# A minibinder for a nucleoside diphosphate kinase regulator

The target is a nucleoside diphosphate kinase regulator from Hymenobacteraceae.

Target sequence: MNTIYLTEKDYQRLLTLVQAQRHVNGTSSVEALGKELKRAKVVAPEEIPVDVITMNSTVRLKELKSKAEMIVTIVYPKEVDLPSRKISVLAPIGTAVLGCRVGDKIDWPLPQGTATYRVEELIYQPEAAGDFHL

Starting binder sequence: SFRMLVIIYMPGLGEPGTRAMFVELVRRHFSPEQIREGLRVLERLMPKVGPEMREALRELHEEVARLLQ

All structures and outcomes described here are inferred by computation, and none has been measured.

## 1. Variant p.Pro11Phe

With p.Pro11Phe in its first helix, the binder ranks far lower than the starting design, which remains the running best. Binder Pro11 nestles against target Pro92, Trp108 and Pro109, whereas the phenylalanine variant cannot be placed reliably on the target. Proline's compact ring sits well against aromatic faces and also restricts the backbone, so the substitution may disturb both fit and local shape.

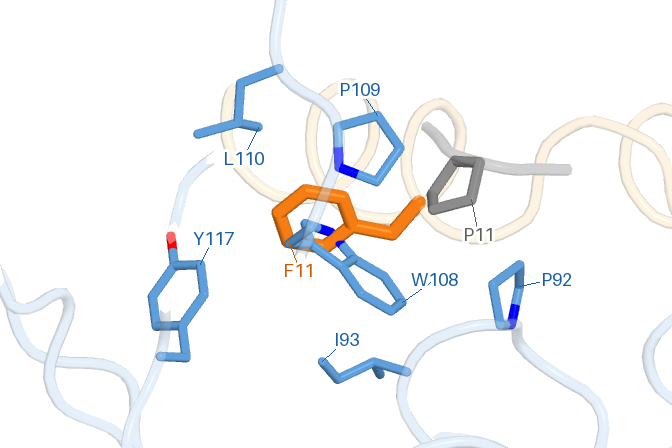
Binder p.Pro11Phe is overlaid on the earlier pose, with the old side chain gray, the new one orange, and target residues including Pro92, Trp108 and Pro109 blue. Here and below, any dashes link polar atoms that lie close in one sampled model; the text follows the consensus of the predictions, so the two can differ.

## 2. Variant p.Ile8Glu

The substitution p.Ile8Glu scores far below the running best. From the first helix, binder Ile8 reaches a hydrophobic patch formed by target Met70, Ile87 and Ile93. No dependable complex is predicted with glutamate, plausibly because its carboxylate would have to shed water among side chains that offer no compensating charge.

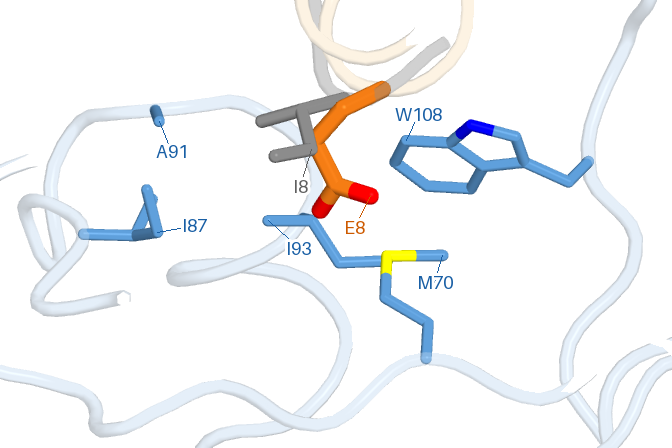
Binder p.Ile8Glu is superimposed on the earlier pose beside target Met70, Ile87 and Ile93.

## 3. Variant p.Ile7Ser, p.Glu15Asp, p.Gly17Asn

When p.Ile7Ser, p.Glu15Asp and p.Gly17Asn are combined, predicted binding is greatly reduced. Binder Ile7 touches target Leu110 and makes a backbone hydrogen bond to Trp108. In the binder's following loop, Glu15 lies against target Thr27 and hydrogen-bonds to Ser28, while binder Gly17 only grazes the surface.

The variant's position is uncertain. Serine removes nonpolar surface and aspartate shortens the reach of the carboxylate, but no single substitution can be blamed.

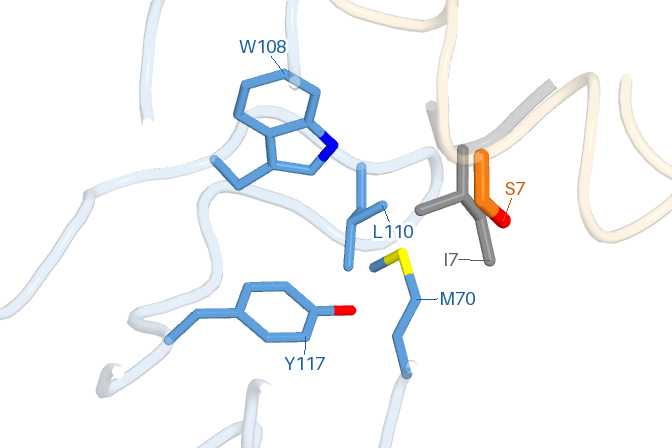
Binder p.Ile7Ser is shown with target Met70, Trp108 and Leu110.

## 4. Variant p.Pro11Arg

The variant p.Pro11Arg ranks far lower than the running best. Proline's contacts with target Pro92, Trp108 and Pro109 give way to an unresolved binding arrangement. A flexible, charged chain seems a poor match for these rings, although the similar result with phenylalanine suggests that losing proline matters in itself.

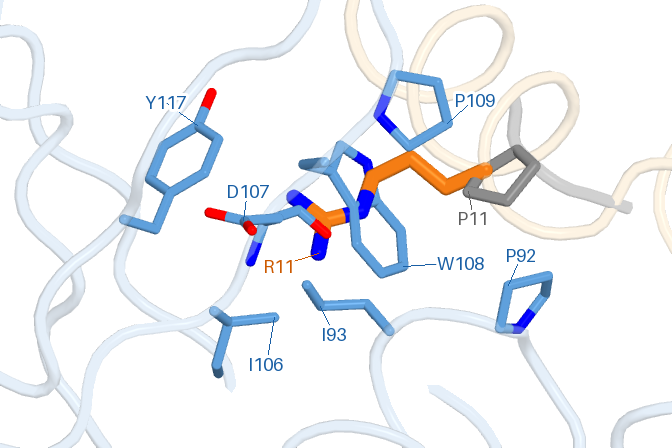
Binder p.Pro11Arg is laid over the earlier pose near target Pro92, Trp108 and Pro109.

## 5. Variant p.Tyr9Thr

With p.Tyr9Thr, predicted binding is sharply reduced. Binder Tyr9, in the first helix, rests against target Ala91 and Pro92, and the threonine variant has no convincing placement. A short, branched side chain probably cannot cover the surface that the broad aromatic ring does, and it may also suit the helix less well.

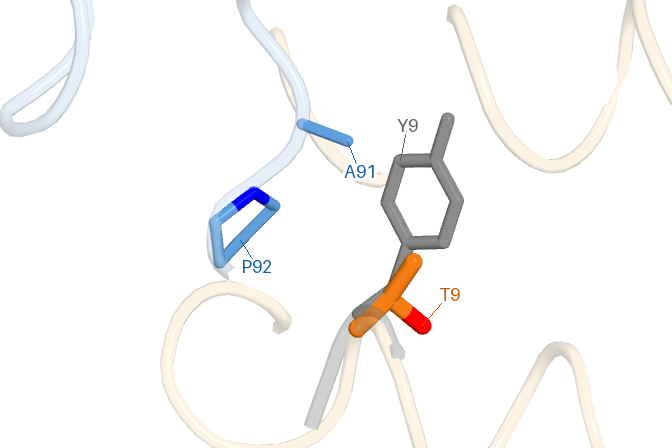
Binder p.Tyr9Thr is overlaid on the earlier pose beside target Ala91 and Pro92.

## 6. Variant p.Pro11Met, p.Glu15Thr, p.Met21Tyr

Together, p.Pro11Met, p.Glu15Thr and p.Met21Tyr score far below the running best. They alter the proline beside target Trp108, the glutamate bonded to target Ser28, and the second-helix methionine touching target Leu90. The resulting model is too uncertain to supply new contacts. Losing proline might be enough to explain the outcome, but the other substitutions could contribute.

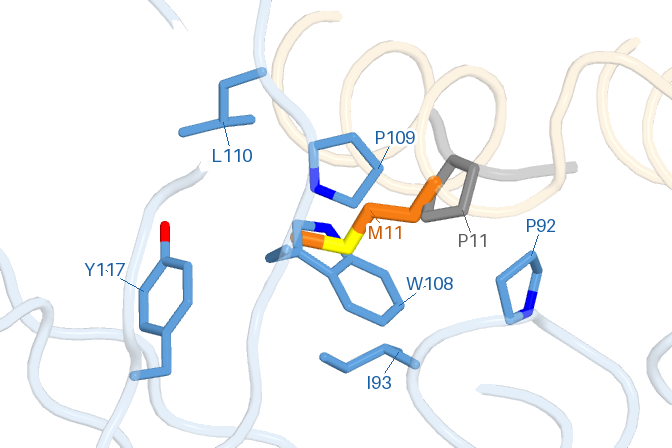
Binder p.Pro11Met is superimposed on the earlier pose among target Pro92, Trp108 and Pro109.

## 7. Variant p.His29Arg

In the second helix, p.His29Arg ranks lower than the running best. Binder His29 touches target Leu82. Arginine keeps that contact and adds a hydrogen bond to the backbone of target Val80, while binder Gly17 gains a backbone hydrogen bond to target Asn25. These additions do not explain the decline, and they show that extra hydrogen bonds need not improve a design.

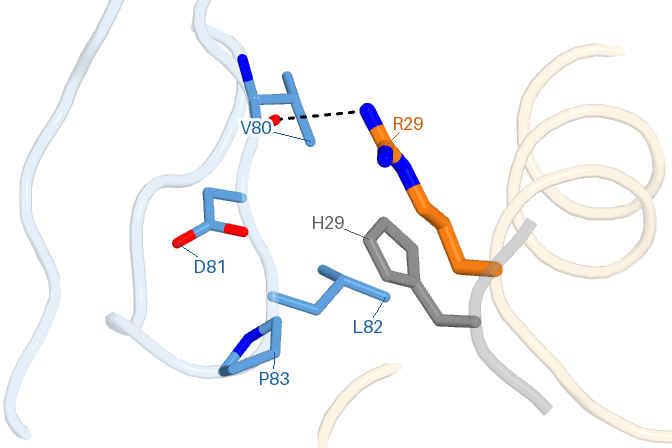
Binder p.His29Arg appears beside target Val80, Asp81, Leu82 and Pro83.

## 8. Variant p.Ile8Val, p.Tyr9Trp, p.Lys48His

The combination of p.Ile8Val, p.Tyr9Trp and p.Lys48His ranks far lower, and it yields no trustworthy bound structure. Valine offers less bulk to target Met70, Ile87 and Ile93, while tryptophan needs more room beside target Ala91 and Pro92. Binder Lys48, in the third helix, originally only brushes target Pro111. A disturbed fit along the first helix is plausible, though the effects cannot be separated.

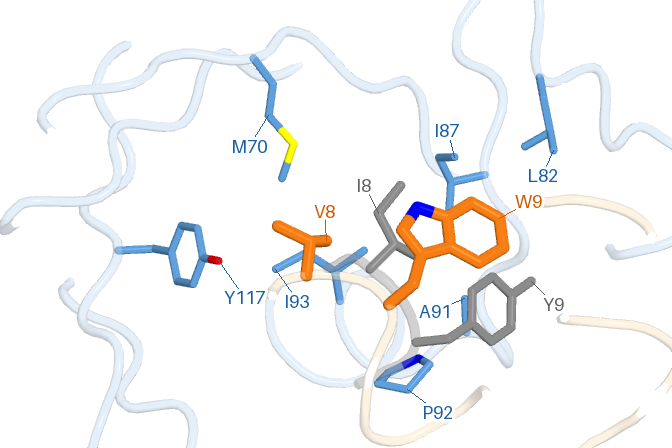
Binder p.Ile8Val and p.Tyr9Trp are shown with target Met70, Ile87, Ala91, Pro92 and Ile93.

## 9. Variant p.Ile8Met

With p.Ile8Met, predicted binding is improved, and this variant becomes the running best. Methionine retains the contacts with target Met70, Ile87 and Ile93 and also reaches Val72. A hydrogen bond appears between its backbone and that of target Ile93, although binder Pro11 loses contact with target Pro92. Unlike glutamate, methionine preserves the nonpolar character of the site, and its length and flexibility may let it fill the patch more fully.

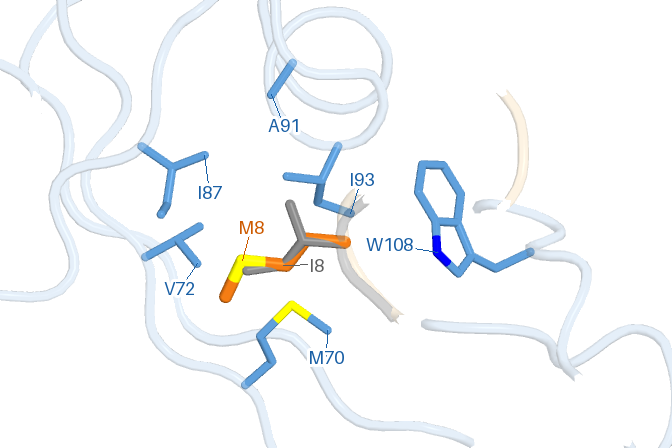
Binder p.Ile8Met appears among target Met70, Val72, Ile87 and Ile93.

## 10. Variant p.Pro11Tyr

Added to the Met8 design, p.Pro11Tyr scores far below it. Binder Pro11 still meets target Trp108 and Pro109 in the running best, but the tyrosine variant settles into no reliable arrangement. As with phenylalanine, an aromatic ring apparently cannot stand in for proline's shape and backbone constraint.

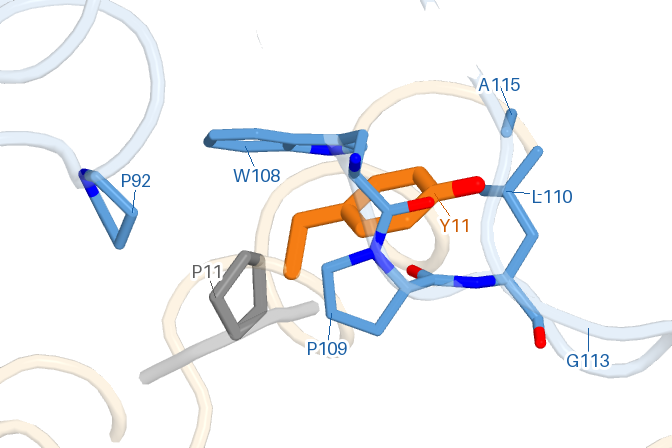
Binder p.Pro11Tyr is laid over the earlier pose near target Trp108, Pro109 and Leu110.

## 11. Variant p.Ile7Leu

After p.Ile7Leu, predicted binding is greatly reduced. Binder Ile7 leans on target Leu110 and makes a backbone hydrogen bond to Trp108, whereas the leucine variant's contacts cannot be assigned with confidence. The two side chains are isomers, so the result suggests a need for a particular branching pattern that size and hydrophobicity alone do not meet.

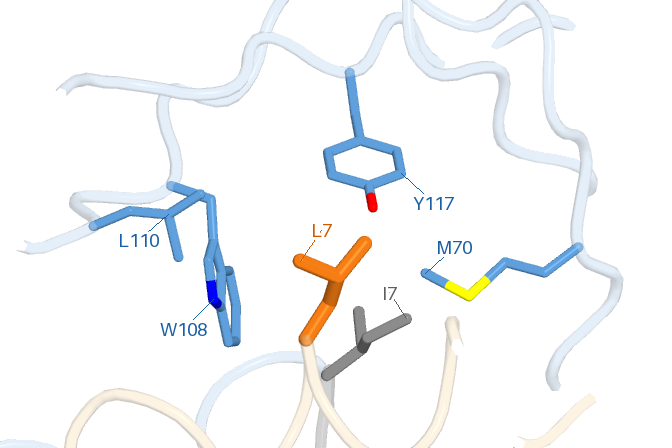
Binder p.Ile7Leu is shown beside target Met70, Trp108, Leu110 and Tyr117.

## 12. Variant p.Leu25Lys

The second-helix substitution p.Leu25Lys ranks far lower than the running best. Binder Leu25 lies against target Leu82, but lysine touches target Val80 instead. A backbone hydrogen bond also appears between binder Gly17 and target Asn25. The likely cost is the loss of a hydrophobic leucine pairing, together with the introduction of a charge beside nonpolar side chains.

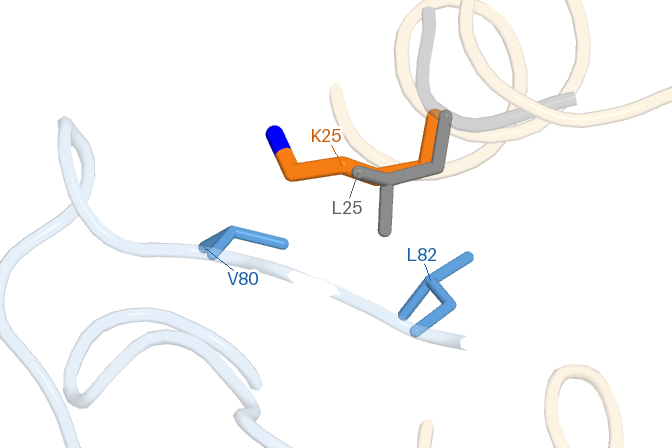
Binder p.Leu25Lys appears with target Val80 and Leu82.

## 13. Variant p.Met8Ile, p.Met10Ser, p.His29Phe

The variant carrying p.Met8Ile, p.Met10Ser and p.His29Phe scores above the running best and replaces it. Returning to Ile8 gives up the contact with target Val72 and the backbone bond to Ile93. Where binder Met10 touches target Pro111, Ser10 hydrogen-bonds to the backbone of target Pro109 and meets Leu110. Binder Phe29 spreads along the target loop from Val80 to Pro83, of which histidine engages only Leu82.

Elsewhere, binder Val6, Pro11 and Leu45 gain contacts with target Pro111, Pro92 and Gln112, respectively. Both the serine's hydrogen bond and the wider nonpolar coverage of phenylalanine could help, but neither is tested alone.

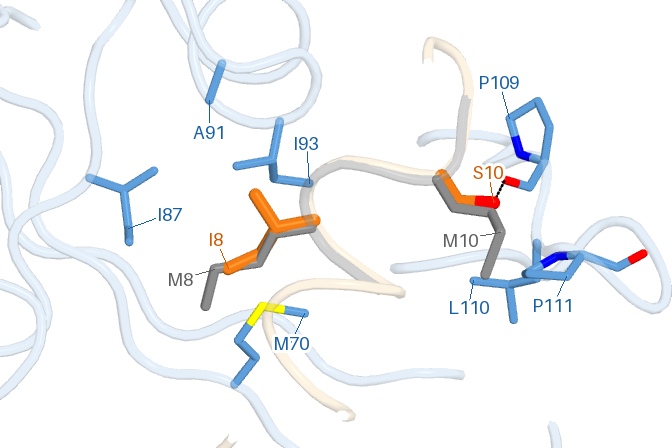
Binder p.Met8Ile and p.Met10Ser are shown with target Met70, Ile87, Ile93, Pro109, Leu110 and Pro111.

## 14. Variant p.Val49Ala

In the loop after the third helix, p.Val49Ala ranks higher and is carried forward into the running best. Both valine and alanine touch target Pro111. With alanine, binder Leu57 also reaches that proline, and binder Ile8 forms a backbone-to-backbone hydrogen bond with target Ile93. Meanwhile, binder Val6 releases target Pro111, and binder Leu45 and Lys48 ease away from target Gln112. The smaller side chain may allow the helices to settle more comfortably around this target loop.

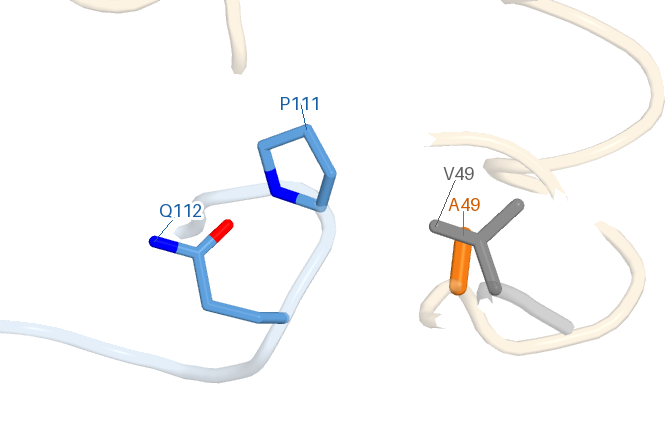
Binder p.Val49Ala appears beside target Pro111 and Gln112.

## 15. Variant p.Lys48His

With p.Lys48His, predicted binding is essentially unchanged, and the running best keeps lysine. Binder Lys48 only skims target Pro111 and Gln112, while histidine makes fuller contact with Gln112. That contact brings no evident benefit, which suggests a tolerant position at the edge of the interface.

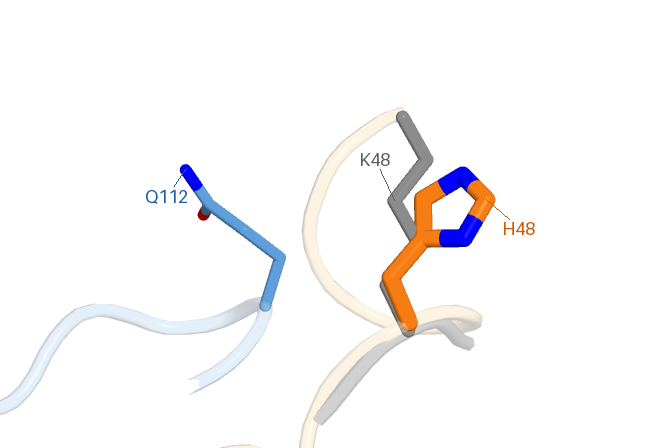
Binder p.Lys48His is shown next to target Gln112.

## 16. Variant p.Pro11Val

The substitution p.Pro11Val scores far below the running best. Binder Pro11 sits among target Pro92, Trp108 and Pro109, and no credible placement emerges with valine. Because valine is nonpolar and close to proline in size, excess bulk or charge cannot explain every result here. The ring itself, or the backbone geometry it imposes, is the likelier requirement.

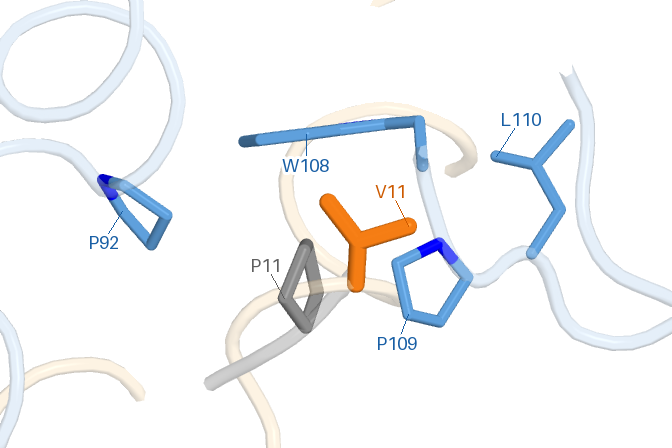
Binder p.Pro11Val is overlaid on the earlier pose beside target Pro92, Trp108 and Pro109.

## 17. Variant p.Ile8Val, p.Met21Leu, p.Phe29Glu

Combining p.Ile8Val, p.Met21Leu and p.Phe29Glu leaves predicted binding greatly reduced. Binder Val8 still occupies the hydrophobic patch and keeps the backbone bond to target Ile93. Binder Leu21, however, loses methionine's contact with target Leu90. Glutamate scarcely reaches target Leu82, where phenylalanine covers Asp81, Leu82 and Pro83, although binder Phe30 now meets that leucine.

The contact losses point toward the second helix, and a carboxylate near target Asp81 may be unfavorable, but the individual costs remain unknown.

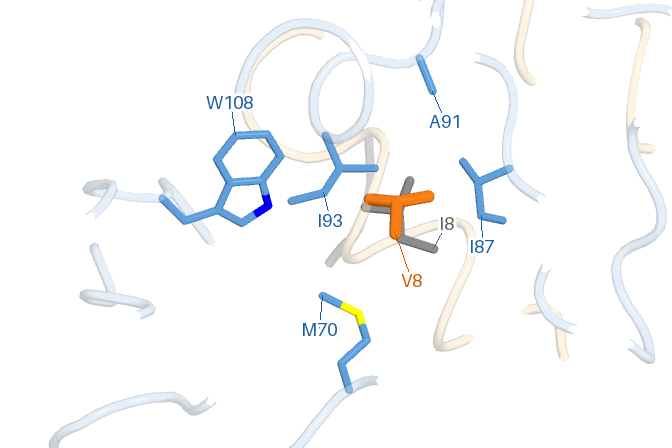
Binder p.Ile8Val appears among target Met70, Ile87 and Ile93.

## 18. Variant p.Met4Leu

The variant p.Met4Leu ranks about level with the running best and is not retained. Near the start of the binder's first helix, either side chain rests against target Met70. This contact seems to need only a nonpolar group of moderate size, in contrast to the exacting fit at binder position 7.

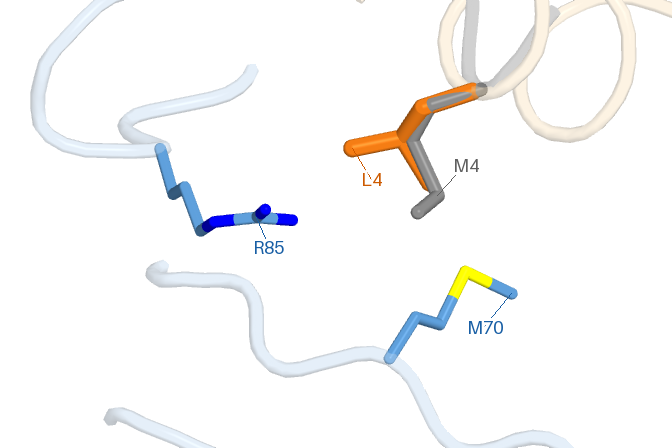
Binder p.Met4Leu is shown with target Met70 and Arg85.

## 19. Variant p.Met21Phe, p.Phe29His, p.Ala49Val

With p.Met21Phe, p.Phe29His and p.Ala49Val, the design scores far below the running best. Binder position 21 loses target Leu90, and His29 retains only Leu82 of the target loop covered by phenylalanine. Binder Val49 touches target Pro111 and Gln112. Binder Val6 regains target Pro111, and binder Leu45 and Lys48 return to target Gln112. However, binder Leu45 and Leu57 leave target Pro111, and binder Thr18 leaves target Pro92.

Reversing the favorable alanine substitution probably contributes, and thinner contact along the second helix may add to the loss.

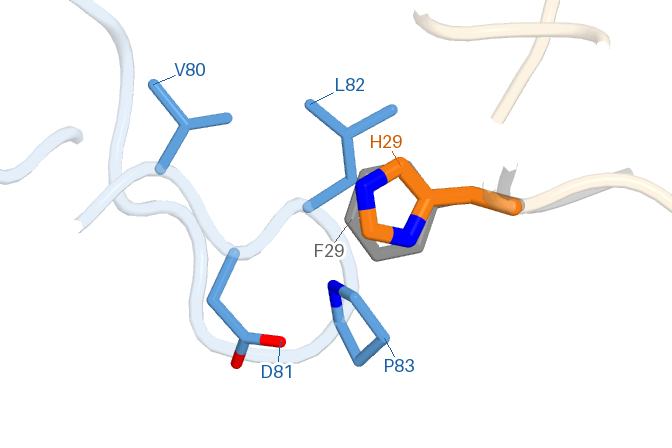
Binder p.Phe29His appears beside target Val80, Asp81, Leu82 and Pro83.

## What the target wants from a binder

The best design overall is variant 14, which ranks far higher than the start and has a confidently predicted interface. It carries p.Met10Ser, p.His29Phe and p.Val49Ala, with position 8 back at its original isoleucine.

Final binder sequence: SFRMLVIIYSPGLGEPGTRAMFVELVRRFFSPEQIREGLRVLERLMPKAGPEMREALRELHEEVARLLQ

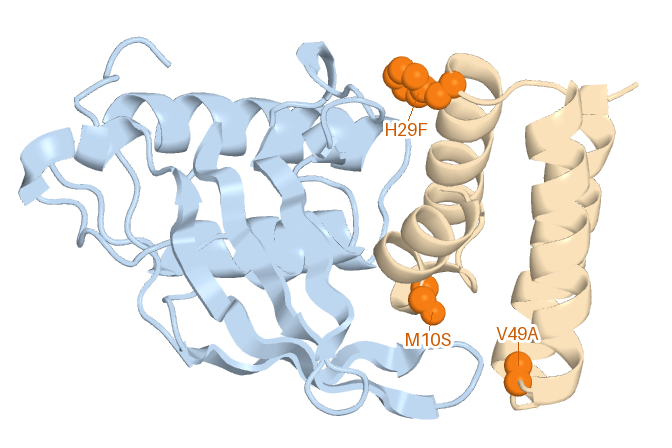
The final complex shows the target in pale blue and the binder in pale orange, with side chains that differ from the start as orange spheres.

The predictions favor a largely nonpolar interface centered on the binder's first helix. They call for proline at position 11 against target Pro92, Trp108 and Pro109, isoleucine at 7 beside target Met70 and Leu110, and tyrosine at 9 over target Ala91 and Pro92. Position 8 suits isoleucine or methionine near target Ile87 and Ile93, with methionine ahead in the only direct comparison. Position 4 accepts methionine or leucine, and the peripheral position 48 accepts lysine or histidine.

Around this center, the favored design presents Leu25 and Phe29 to the target's Leu82 loop and Ser10 to the backbone of target Pro109, although Ser10 and Phe29 are supported only in combination. Alanine is preferred to valine at position 49, beside target Pro111. Binder Glu15 and Met21 maintain contacts with target Ser28 and Leu90, respectively, but neither is varied alone.

The predictions argue against replacing binder Pro11, changing the branching of Ile7, shrinking Tyr9 to threonine, or placing charged side chains at positions 8, 25 and 29, where the target offers mainly hydrophobic surface.